Swapping Side Chains on a Small Binder for a DUF86 Domain Protein

The target is a DUF86 domain-containing protein from Planctomycetota.

Target sequence: MPINGVVESKLRFLEQTLADLESWPLGDLAQFAHNSMLRRAVERALQLGIESMIDVAERILAAKRLAPADTAAQNLKKLQEIGILKDADRYAEMVRFRNFIVHRYEHIEPDIVYGLARHKLGCLRDFIDEIRKACAGA

Starting binder sequence: MSERARELKEMYERWKAEGIPSEEAKEKAMDAALAVVSALAEQGMDDENLRRLMREVLAILESD

Structure prediction before any mutation:
Amino acid sequence: MPINGVVESKLRFLEQTLADLESWPLGDLAQFAHNSMLRRAVERALQLGIESMIDVAERILAAKRLAPADTAAQNLKKLQEIGILKDADRYAEMVRFRNFIVHRYEHIEPDIVYGLARHKLGCLRDFIDEIRKACAGA
Amino acid sequence: MSERARELKEMYERWKAEGIPSEEAKEKAMDAALAVVSALAEQGMDDENLRRLMREVLAILESD
């Protein structure tokens, strides 16, 4: 399955966003909590990364002429059902977290933002790799 | 420690005992924590309790 230009553009944006997140020195939780500029940058980059993942899923379904599901999490499940993703549940949990953020209008507690940046960036990396592999003719 | 955090700690320790590398086990624990937080938020748990649960999970993962 060839990557179309829109999917490729969104993957490049996600890759750059992930690279930014990986380049930023988080320090420990206490250091992170006291660095308001870094906290805001990380929070925003996580939001953008998760949005990119959602957009890629929708674009792939559209390219395959499949109807989108009612939620972004269900669209990720559809990608698993058609063999593009191995374990959509990992990605669906990040999508649910983004919905939580958007719904509240407030900044995420430093602890939560730190946990995502410390322990979930590999999830975004694996998403990119799975999409790239599926589109390269796997 | 809350009951939910204790359950997450037990899952995390089980994954490590099964041979899952520590960093992978931490990611799986974060996935489980996000699922629990999302479900509790949908049930109406207040923000303070949701934040406390996440803080407890992070303490578990950081202590390792």
């Amino acid at each position: 399955m060839p990557i179309n230009g829109v999917v490729e553009s969104k993957l490049r944006f996600l890759e750059q966003t992930l690279a930014d997140l990986e380049s930023w020195p988080l320090g420990d939780l206490a250091q992170f909590a006291h660095n308001s500029m870094l906290r805001r940058a990380v929070e925003r980059a996580l939001q953008l990364g998760i949005e990119s993942m959602i957009d890629v899923a929708e674009r792939i379904l559209a390219a395959k002429r499949l109807a989108p599901a009612d939620t972004a999490a269900q669209n990720l499940k559809k990608l698993q059902e058609i063999g593009i993703l191995k374990d959509a549940d990992r990605y669906a949990e990040m999508v649910r977290f983004r919905n939580f953020i958007v719904h509240r209008y407030e900044h995420i507690e430093p602890d939560i933002v730190y946990g995502l940046a410390r322990h979930k960036l590999g999830c975004l990396r694996d998403f990119i790799d799975e999409i790239r592999k599926a589109c390269a003719g796997a | 420690m809350s009951e939910r955090a204790r359950e997450l700690k037990e899952m995390y320790e089980r994954w490590k005992a099964e041979g899952i590398p520590s960093e992978e086990a931490k990611e799986k624990a974060m996935d489980a924590a996000l699922a629990v937080v999302s479900a509790l938020a949908e049930q109406g748990m207040d923000d303070e309790n949701l934040r406390r649960l996440m803080r407890e999970v992070l303490a578990i993962l950081e202590s390792d």

Every structure and every binding result described here was computed by a model, and none was measured.

The first step made three swaps in the binder: S38Y on its second helix, and L58I and E62Y on its third. In the starting design S38 came close to the target's R96 with little real contact, L58 rested against the target's D111, and E62 hydrogen-bonded to the target's H119. Applied to this binder, the three swaps together were predicted to yield a far looser binder of the target, so the starting design remained the incumbent. The model settled on no reliable placement for the variant, so there were no new contacts to read. One possible reason is size, since tyrosine is much bulkier than the serine it replaced at 38, but the swaps were not tested apart.

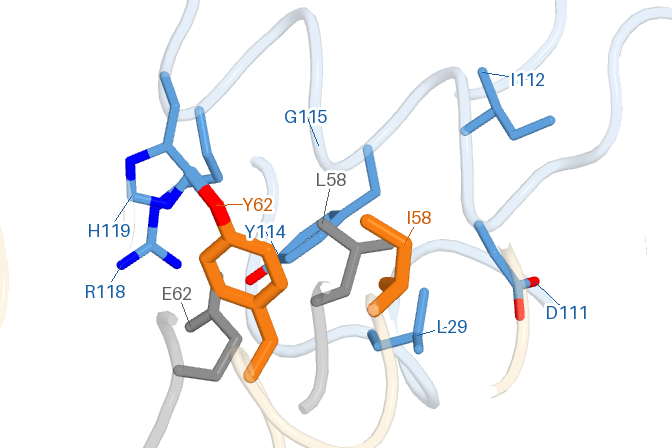
Close-up of L58I and E62Y, with the old side chains in gray, the new ones in orange and the target's residues, including D111, Y114 and H119, in blue. In every panel, a dashed line is a polar contact in that particular model; the text counts only contacts that most of the models share.

The second step combined E27A on helix 2, M45F in the loop between the helices, and D47N on helix 3. E27 had formed salt bridges with the target's R90 and K120, M45 sat at the edge of R104, and D47 had a salt bridge with R104. Put simply, the three swaps were predicted to make this binder stick to the target just as before, and the incumbent stayed. A27 kept only slight contact with the target's H119 and K120, and F45 was as marginal as M45 had been. N47 hydrogen-bonded to R104 and lay against H107. That surviving polar link to R104 may have helped offset the lost charges.

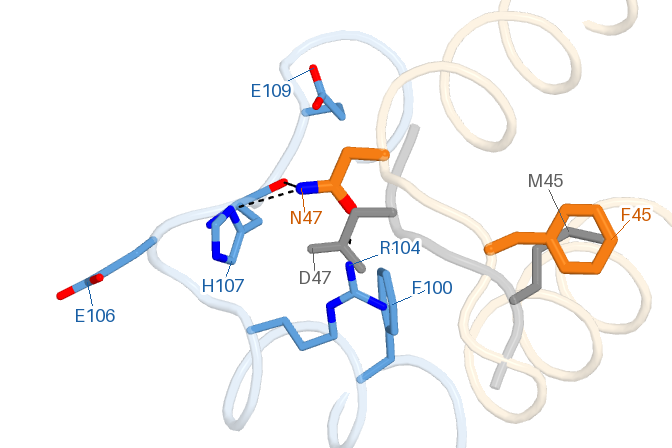
Close-up of D47N and M45F, with the target's R104, H107 and E109 among the residues drawn.

The third step paired M30E on helix 2 with M54L on helix 3. M30 had lain across the target's G115, H119 and K120, while M54 touched I112. The predicted outcome of M30E with M54L for engagement of the target was a large loss, and the incumbent was kept. Again the model gave no trustworthy placement. M30E put a charge where a nonpolar side chain had made broad contact, which is a plausible cause, though M54L came along with it and its share is unknown.

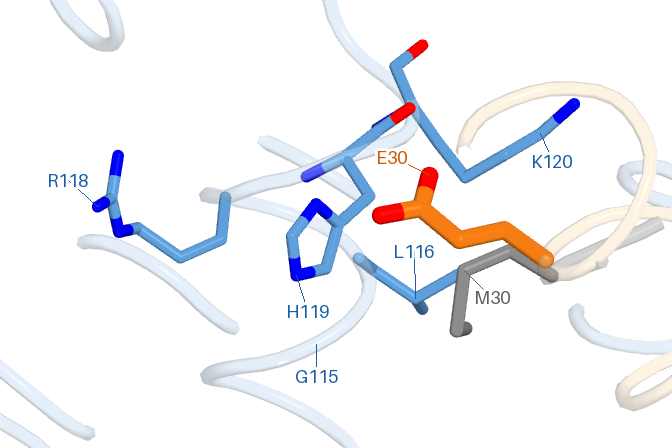
Close-up of M30E, laid onto the earlier design's pose, with the target's G115, H119 and K120 among the residues drawn.

The fourth step made E27D on helix 2 and E62F on helix 3. E27 still had its salt bridges to the target's R90 and K120, and E62 its hydrogen bond to H119. On the matter of E27D with E62F, binding was predicted to suffer badly, and the incumbent did not change. No dependable pose came out. Phenylalanine has neither the charge nor the hydrogen-bonding ability of the glutamate it replaced at 62, which may explain part of the loss. The effect of E27D, which keeps the charge on a shorter side chain, cannot be separated from it.

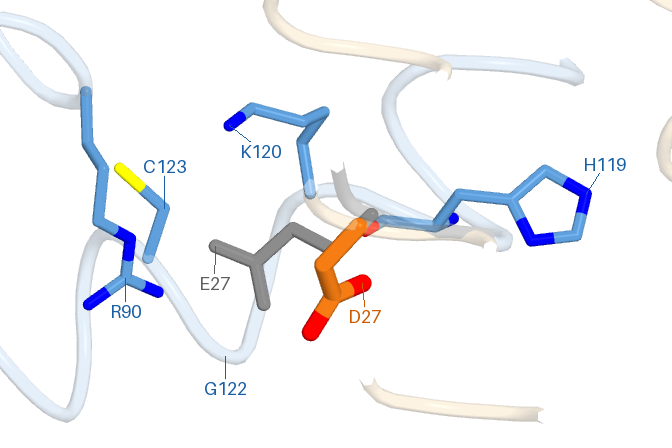
Close-up of E27D, laid onto the earlier design's pose, with the target's R90 and K120 among the residues drawn.

The fifth step was a single swap, D47E, at the start of helix 3, where D47 held its salt bridge with the target's R104. Applied to this binder, D47E was predicted to be beneficial for binding the target, and it became the new incumbent. E47 rested against the target's Y105 and H107 and hydrogen-bonded to the backbone of H107. Elsewhere, the binder's R51 now met I108, and its E62 reached Y114. The likely reason is length: glutamate keeps aspartate's charge but extends further, which may have let it reach new neighbors.

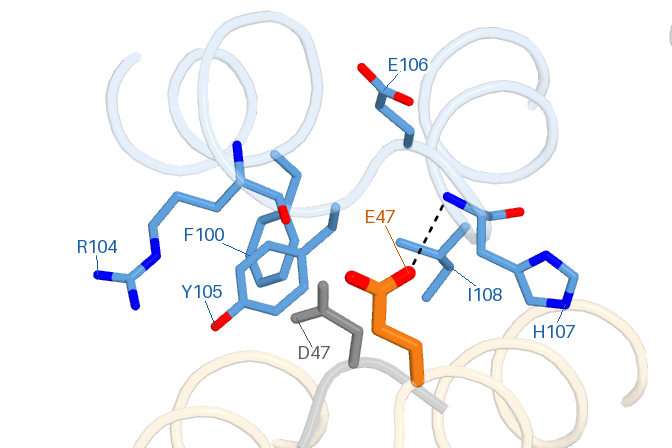
Close-up of D47E, with the target's R104, Y105 and H107 among the residues drawn.

The sixth step joined S38N on helix 2 to M54F on helix 3. In the incumbent, S38 touched the target's F100, and M54 touched I108 and D111. Applied to this binder, the pair was predicted to yield a far tighter binder of the target, and it was carried forward. The whole pose shifted. N38 hydrogen-bonded to E93 and to the backbone of E93 and F97, and lay against R96 and F97. F54 sat against F97, I112 and G115. The binder's D31 gained a salt bridge with R90, while its E27 lost the one with K120. A large aromatic ring at 54 probably suits the nonpolar F97 and I112, but the pair was tested only together.

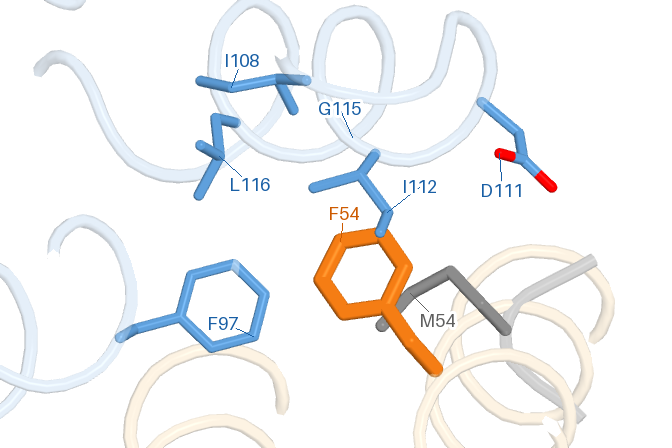
Close-up of M54F, with the target's F97, I112 and G115 among the residues drawn.

The seventh step made V36K on helix 2 and E47F on helix 3. V36 had no lasting contact with the target, while E47 rested against the target's F100, R104 and Y105. Put simply, the two swaps were predicted to make this binder stick to the target more tightly, and the result became the incumbent. K36 still touched nothing on the target. F47 kept its predecessor's three contacts and added E109 and I112. The broader nonpolar surface of phenylalanine is a reasonable explanation, although a contribution from K36 was not ruled out.

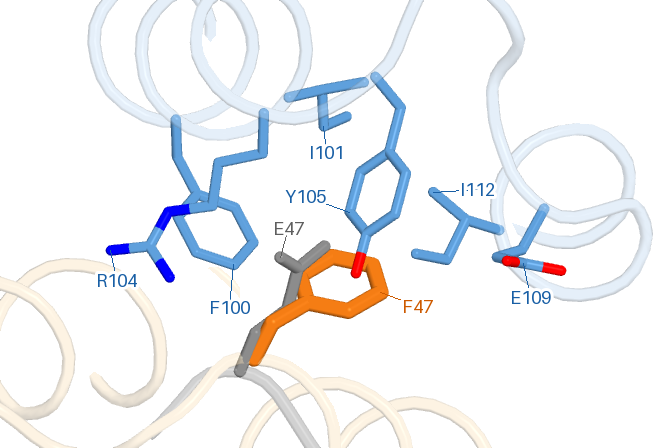
Close-up of E47F, with the target's F100, Y105 and I112 among the residues drawn.

The eighth step made three swaps on helix 3: R51E, L58Y and E62T. R51 had salt bridges with the target's E109 and D111. L58 lay against D111, Y114 and G115, and E62 bonded to Y114 and H119 and formed a salt bridge with R118. The predicted outcome of these three swaps for engagement of the target was a large loss, and the incumbent stood. No credible placement was found. R51E reversed the charge facing two acidic target residues, so repulsion is a likely contributor, with the other two swaps possibly adding to it.

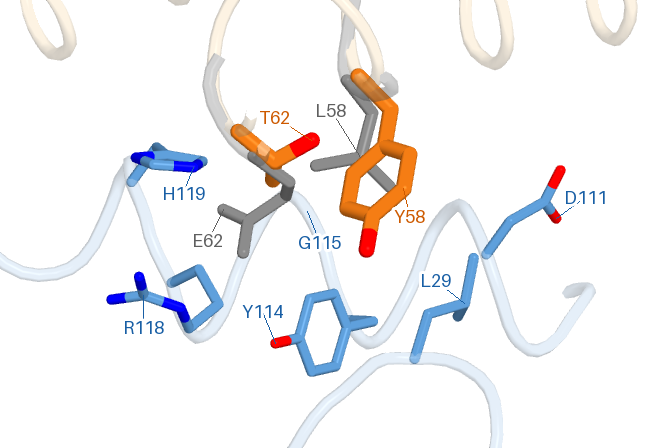
Close-up of L58Y and E62T, laid onto the earlier design's pose, with the target's D111, Y114 and R118 among the residues drawn.

The ninth step made E27Q on helix 2 with R51H and L58Y on helix 3. E27 now had a salt bridge with the target's R90, R51 its pair with E109 and D111, and L58 its contacts with D111, Y114 and G115. On the matter of these three swaps, binding was predicted to suffer heavily, and the incumbent was retained. Once more the model offered no firm pose. Tyrosine is larger than leucine and carries a polar hydroxyl, so it may have fitted poorly at 58, but this step alone could not say which swap mattered.

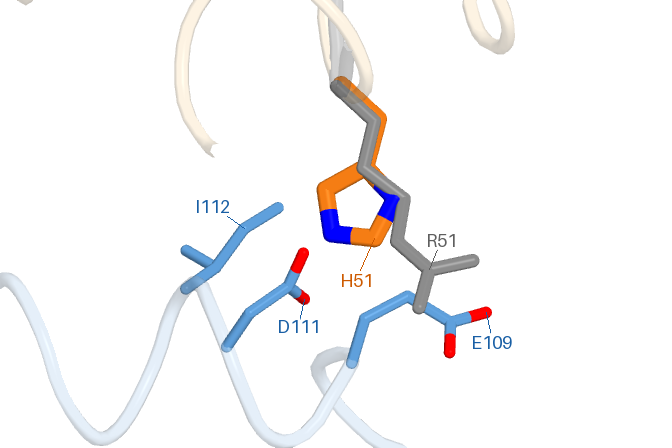
Close-up of R51H, laid onto the earlier design's pose, with the target's E109, D111 and I112 drawn.

The tenth step was L50R alone, on helix 3, where L50 sat against the target's F100. Applied to this binder, L50R was predicted to be detrimental to binding the target, and the incumbent stayed. R50 still touched F100. Around it, the binder's V37 gained contact with F100 and E27 a hydrogen bond to the backbone of C123, while A41 lost F100 and F47 lost Y105. A charged side chain is probably a poorer partner for the nonpolar ring of F100 than leucine was.

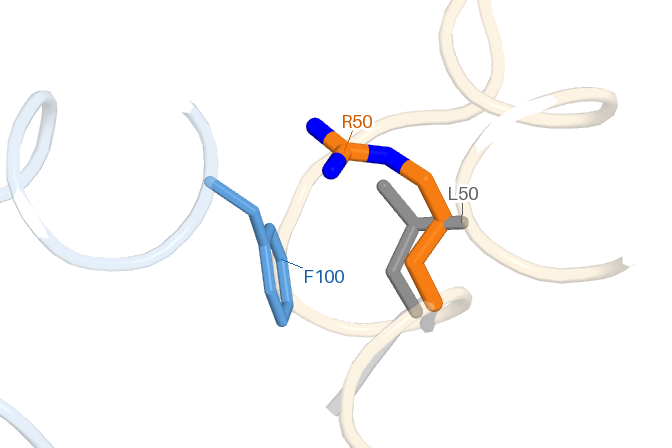
Close-up of L50R beside the target's F100.

The eleventh step changed three nonpolar residues: L34I and V37I on helix 2, and L50A on helix 3. L34 had touched the target's F97, L116 and K120, V37 had touched F97, and L50 had touched F100. Applied to this binder, the three swaps were predicted to yield a tighter binder of the target, and they were carried forward. I34 lay against E93, F97 and K120, I37 reached both F97 and F100, and A50 still met F100. The binder's F47 lost F100 and its L58 lost D111. All three replacements stayed nonpolar, which suits F97 and F100, but the contacts do not show which of them helped.

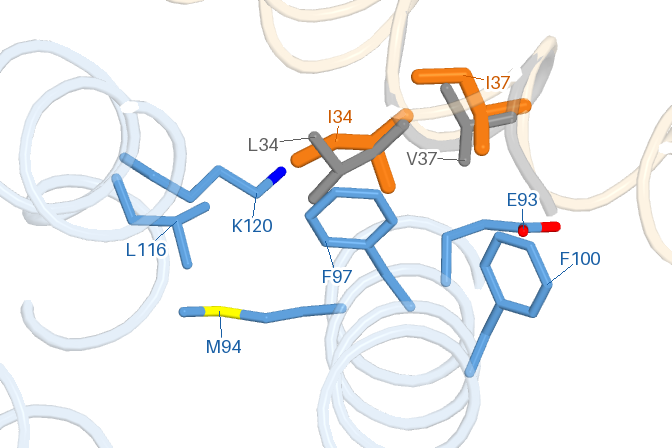
Close-up of L34I and V37I, with the target's E93, F97, F100 and K120 among the residues drawn.

The twelfth step made D31P on helix 2 and R51K on helix 3. D31 had salt bridges with the target's R90 and K120, and R51 with E109 and D111. Put simply, the two swaps were predicted to make this binder stick to the target much less tightly, and the incumbent held. P31 touched only K120. K51 kept its salt bridge with E109 but lost D111, and E27 lost its salt bridge with R90. Proline usually fits badly in the middle of a helix and carries no charge, so D31P is a likely contributor, though not an isolated one.

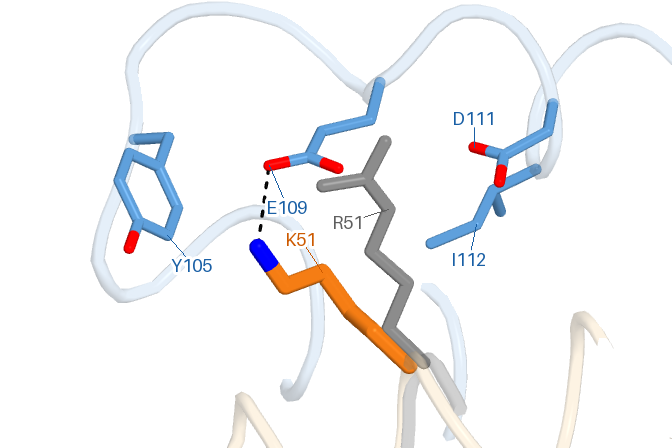
Close-up of R51K, with the target's E109, D111 and I112 among the residues drawn.

The thirteenth step made D31F on helix 2, and F54Y and L58E on helix 3. D31 had its salt bridges with the target's R90 and K120, F54 its contacts with F97, I112 and G115, and L58 its contacts with Y114 and G115. The predicted outcome of the three swaps for engagement of the target was a large loss, so the incumbent remained. No reliable pose emerged. D31F removed a negative charge facing two positive target residues, one plausible cause among three.

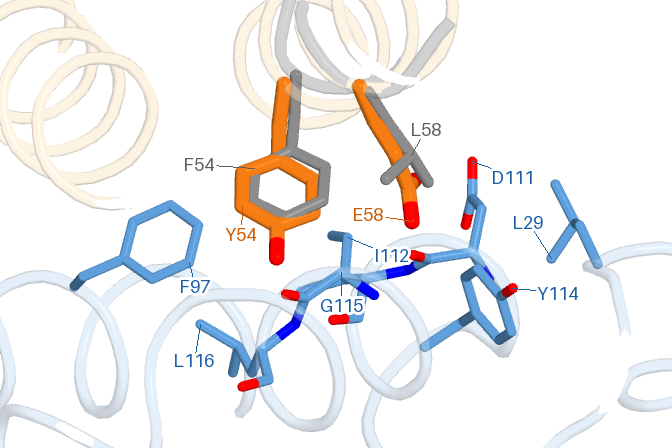
Close-up of F54Y and L58E, laid onto the earlier design's pose, with the target's F97, I112 and Y114 among the residues drawn.

The fourteenth step tested R51H by itself, with R51 still paired to the target's E109 and D111. On the matter of R51H, binding was predicted to be essentially unaffected, and the incumbent was kept. H51 stayed against E109, D111 and I112 and hydrogen-bonded to D111. That bond may have made up for the lost salt bridges. The result also suggests that R51H was not the main trouble in the ninth step, although the surrounding design had changed since then.

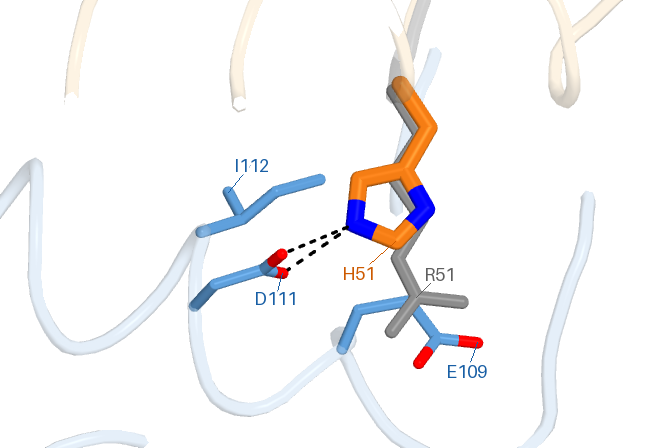
Close-up of R51H, with the target's E109, D111 and I112 drawn.

The fifteenth step made K26L on helix 2 and R55K on helix 3. K26 rested against the target's H119, and R55 had a salt bridge with D111. Applied to this binder, the pair was predicted to be detrimental to binding the target, and the incumbent stayed. L26 still met H119, but K55 had only faint contact with D111. The weakened charge pairing at D111 is the likelier reason, though K26L was not tested separately.

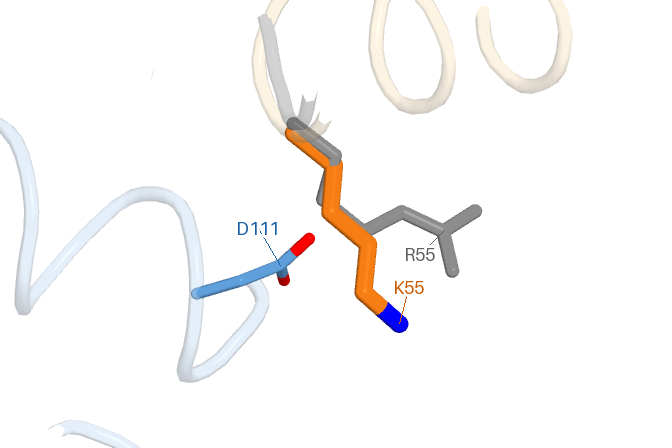
Close-up of R55K beside the target's D111.

The sixteenth step was E48F on helix 3, at a position with no lasting contact with the target. Applied to this binder, E48F was predicted to yield a binder of the target equivalent to the incumbent, which was therefore kept. F48 made no steady contact either, which fits the lack of effect.

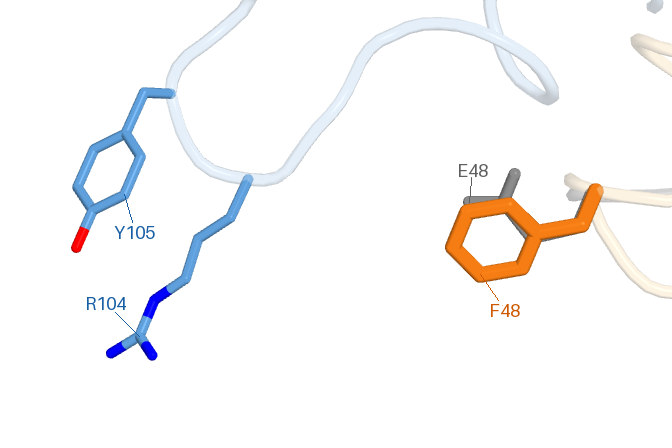
Close-up of E48F, with the target's R104 and Y105 drawn.

The seventeenth step made M30T on helix 2, and F47A and L61Q on helix 3. M30 had touched the target's G115, H119 and K120, F47 had touched I101, E109 and I112, and L61 had touched H119. Put simply, the three swaps were predicted to make this binder stick to the target less tightly, and the incumbent stayed. T30 kept only H119, A47 met F100 instead, and Q61 hardly reached H119. R51 also lost its salt bridge with E109. All three swaps cut back nonpolar surface, which probably accounts for the loss as a group.

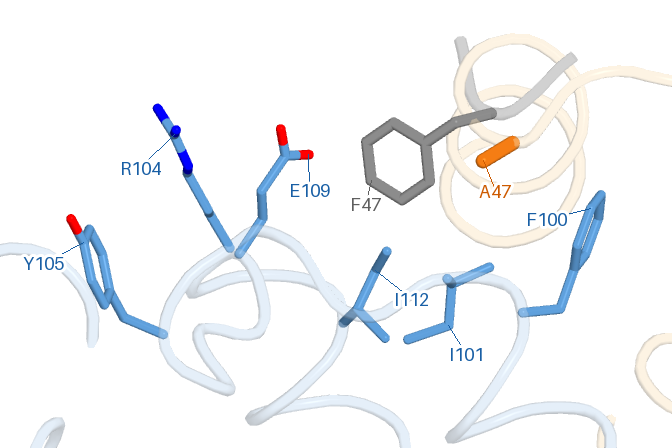
Close-up of F47A, with the target's F100, I101, E109 and I112 among the residues drawn.

The overall best was the incumbent set at the eleventh step, predicted to bind far better than the starting design. It carries L34I, V36K, V37I, S38N, D47F, L50A and M54F.

Final binder sequence: MSERARELKEMYERWKAEGIPSEEAKEKAMDAAIAKINALAEQGMDFENARRLFREVLAILESD

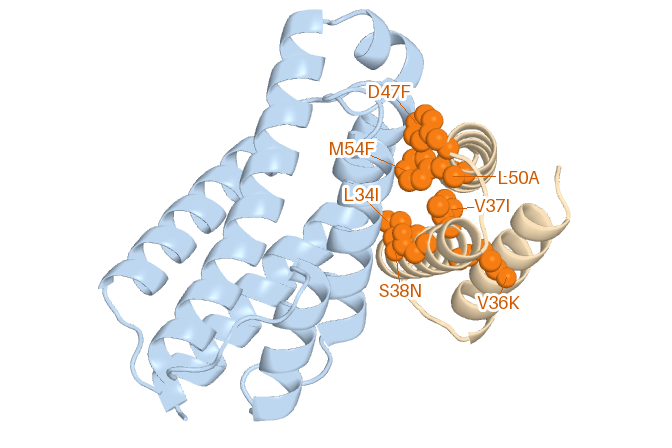
The whole final complex, with the target in pale blue, the binder in pale orange, and the side chains that differ from the start as orange spheres.

What this target wants, as far as the predictions go, is a nonpolar core with charges placed around it. Facing the target's F97, F100 and I112, they favor nonpolar side chains at binder positions 34, 37, 47, 50 and 54, with phenylalanine at 47 and 54. At 50, arginine alone was a loss. Position 38 did well with asparagine, which bonded near E93 and F97, though it arrived together with M54F.

Around that core, the predictions favor an acid at 31 facing R90 and K120, an acid at 62 near H119 and R118, and arginine at 55 facing D111. At 51, arginine or histidine served equally well, while glutamate appeared only in a failing group. Leucine at 58 and methionine at 30 are best left alone, since every group that replaced either one lost ground. Position 27 is less certain: alanine was tolerated in one group, while aspartate and glutamine appeared in groups that did badly. The things to avoid are negative charge facing E109 and D111, charge against F100, and proline within helix 2. Most of these swaps were tested in company, so the advice for any single position, apart from the swaps tried alone at 47, 48, 50 and 51, is a lead to test.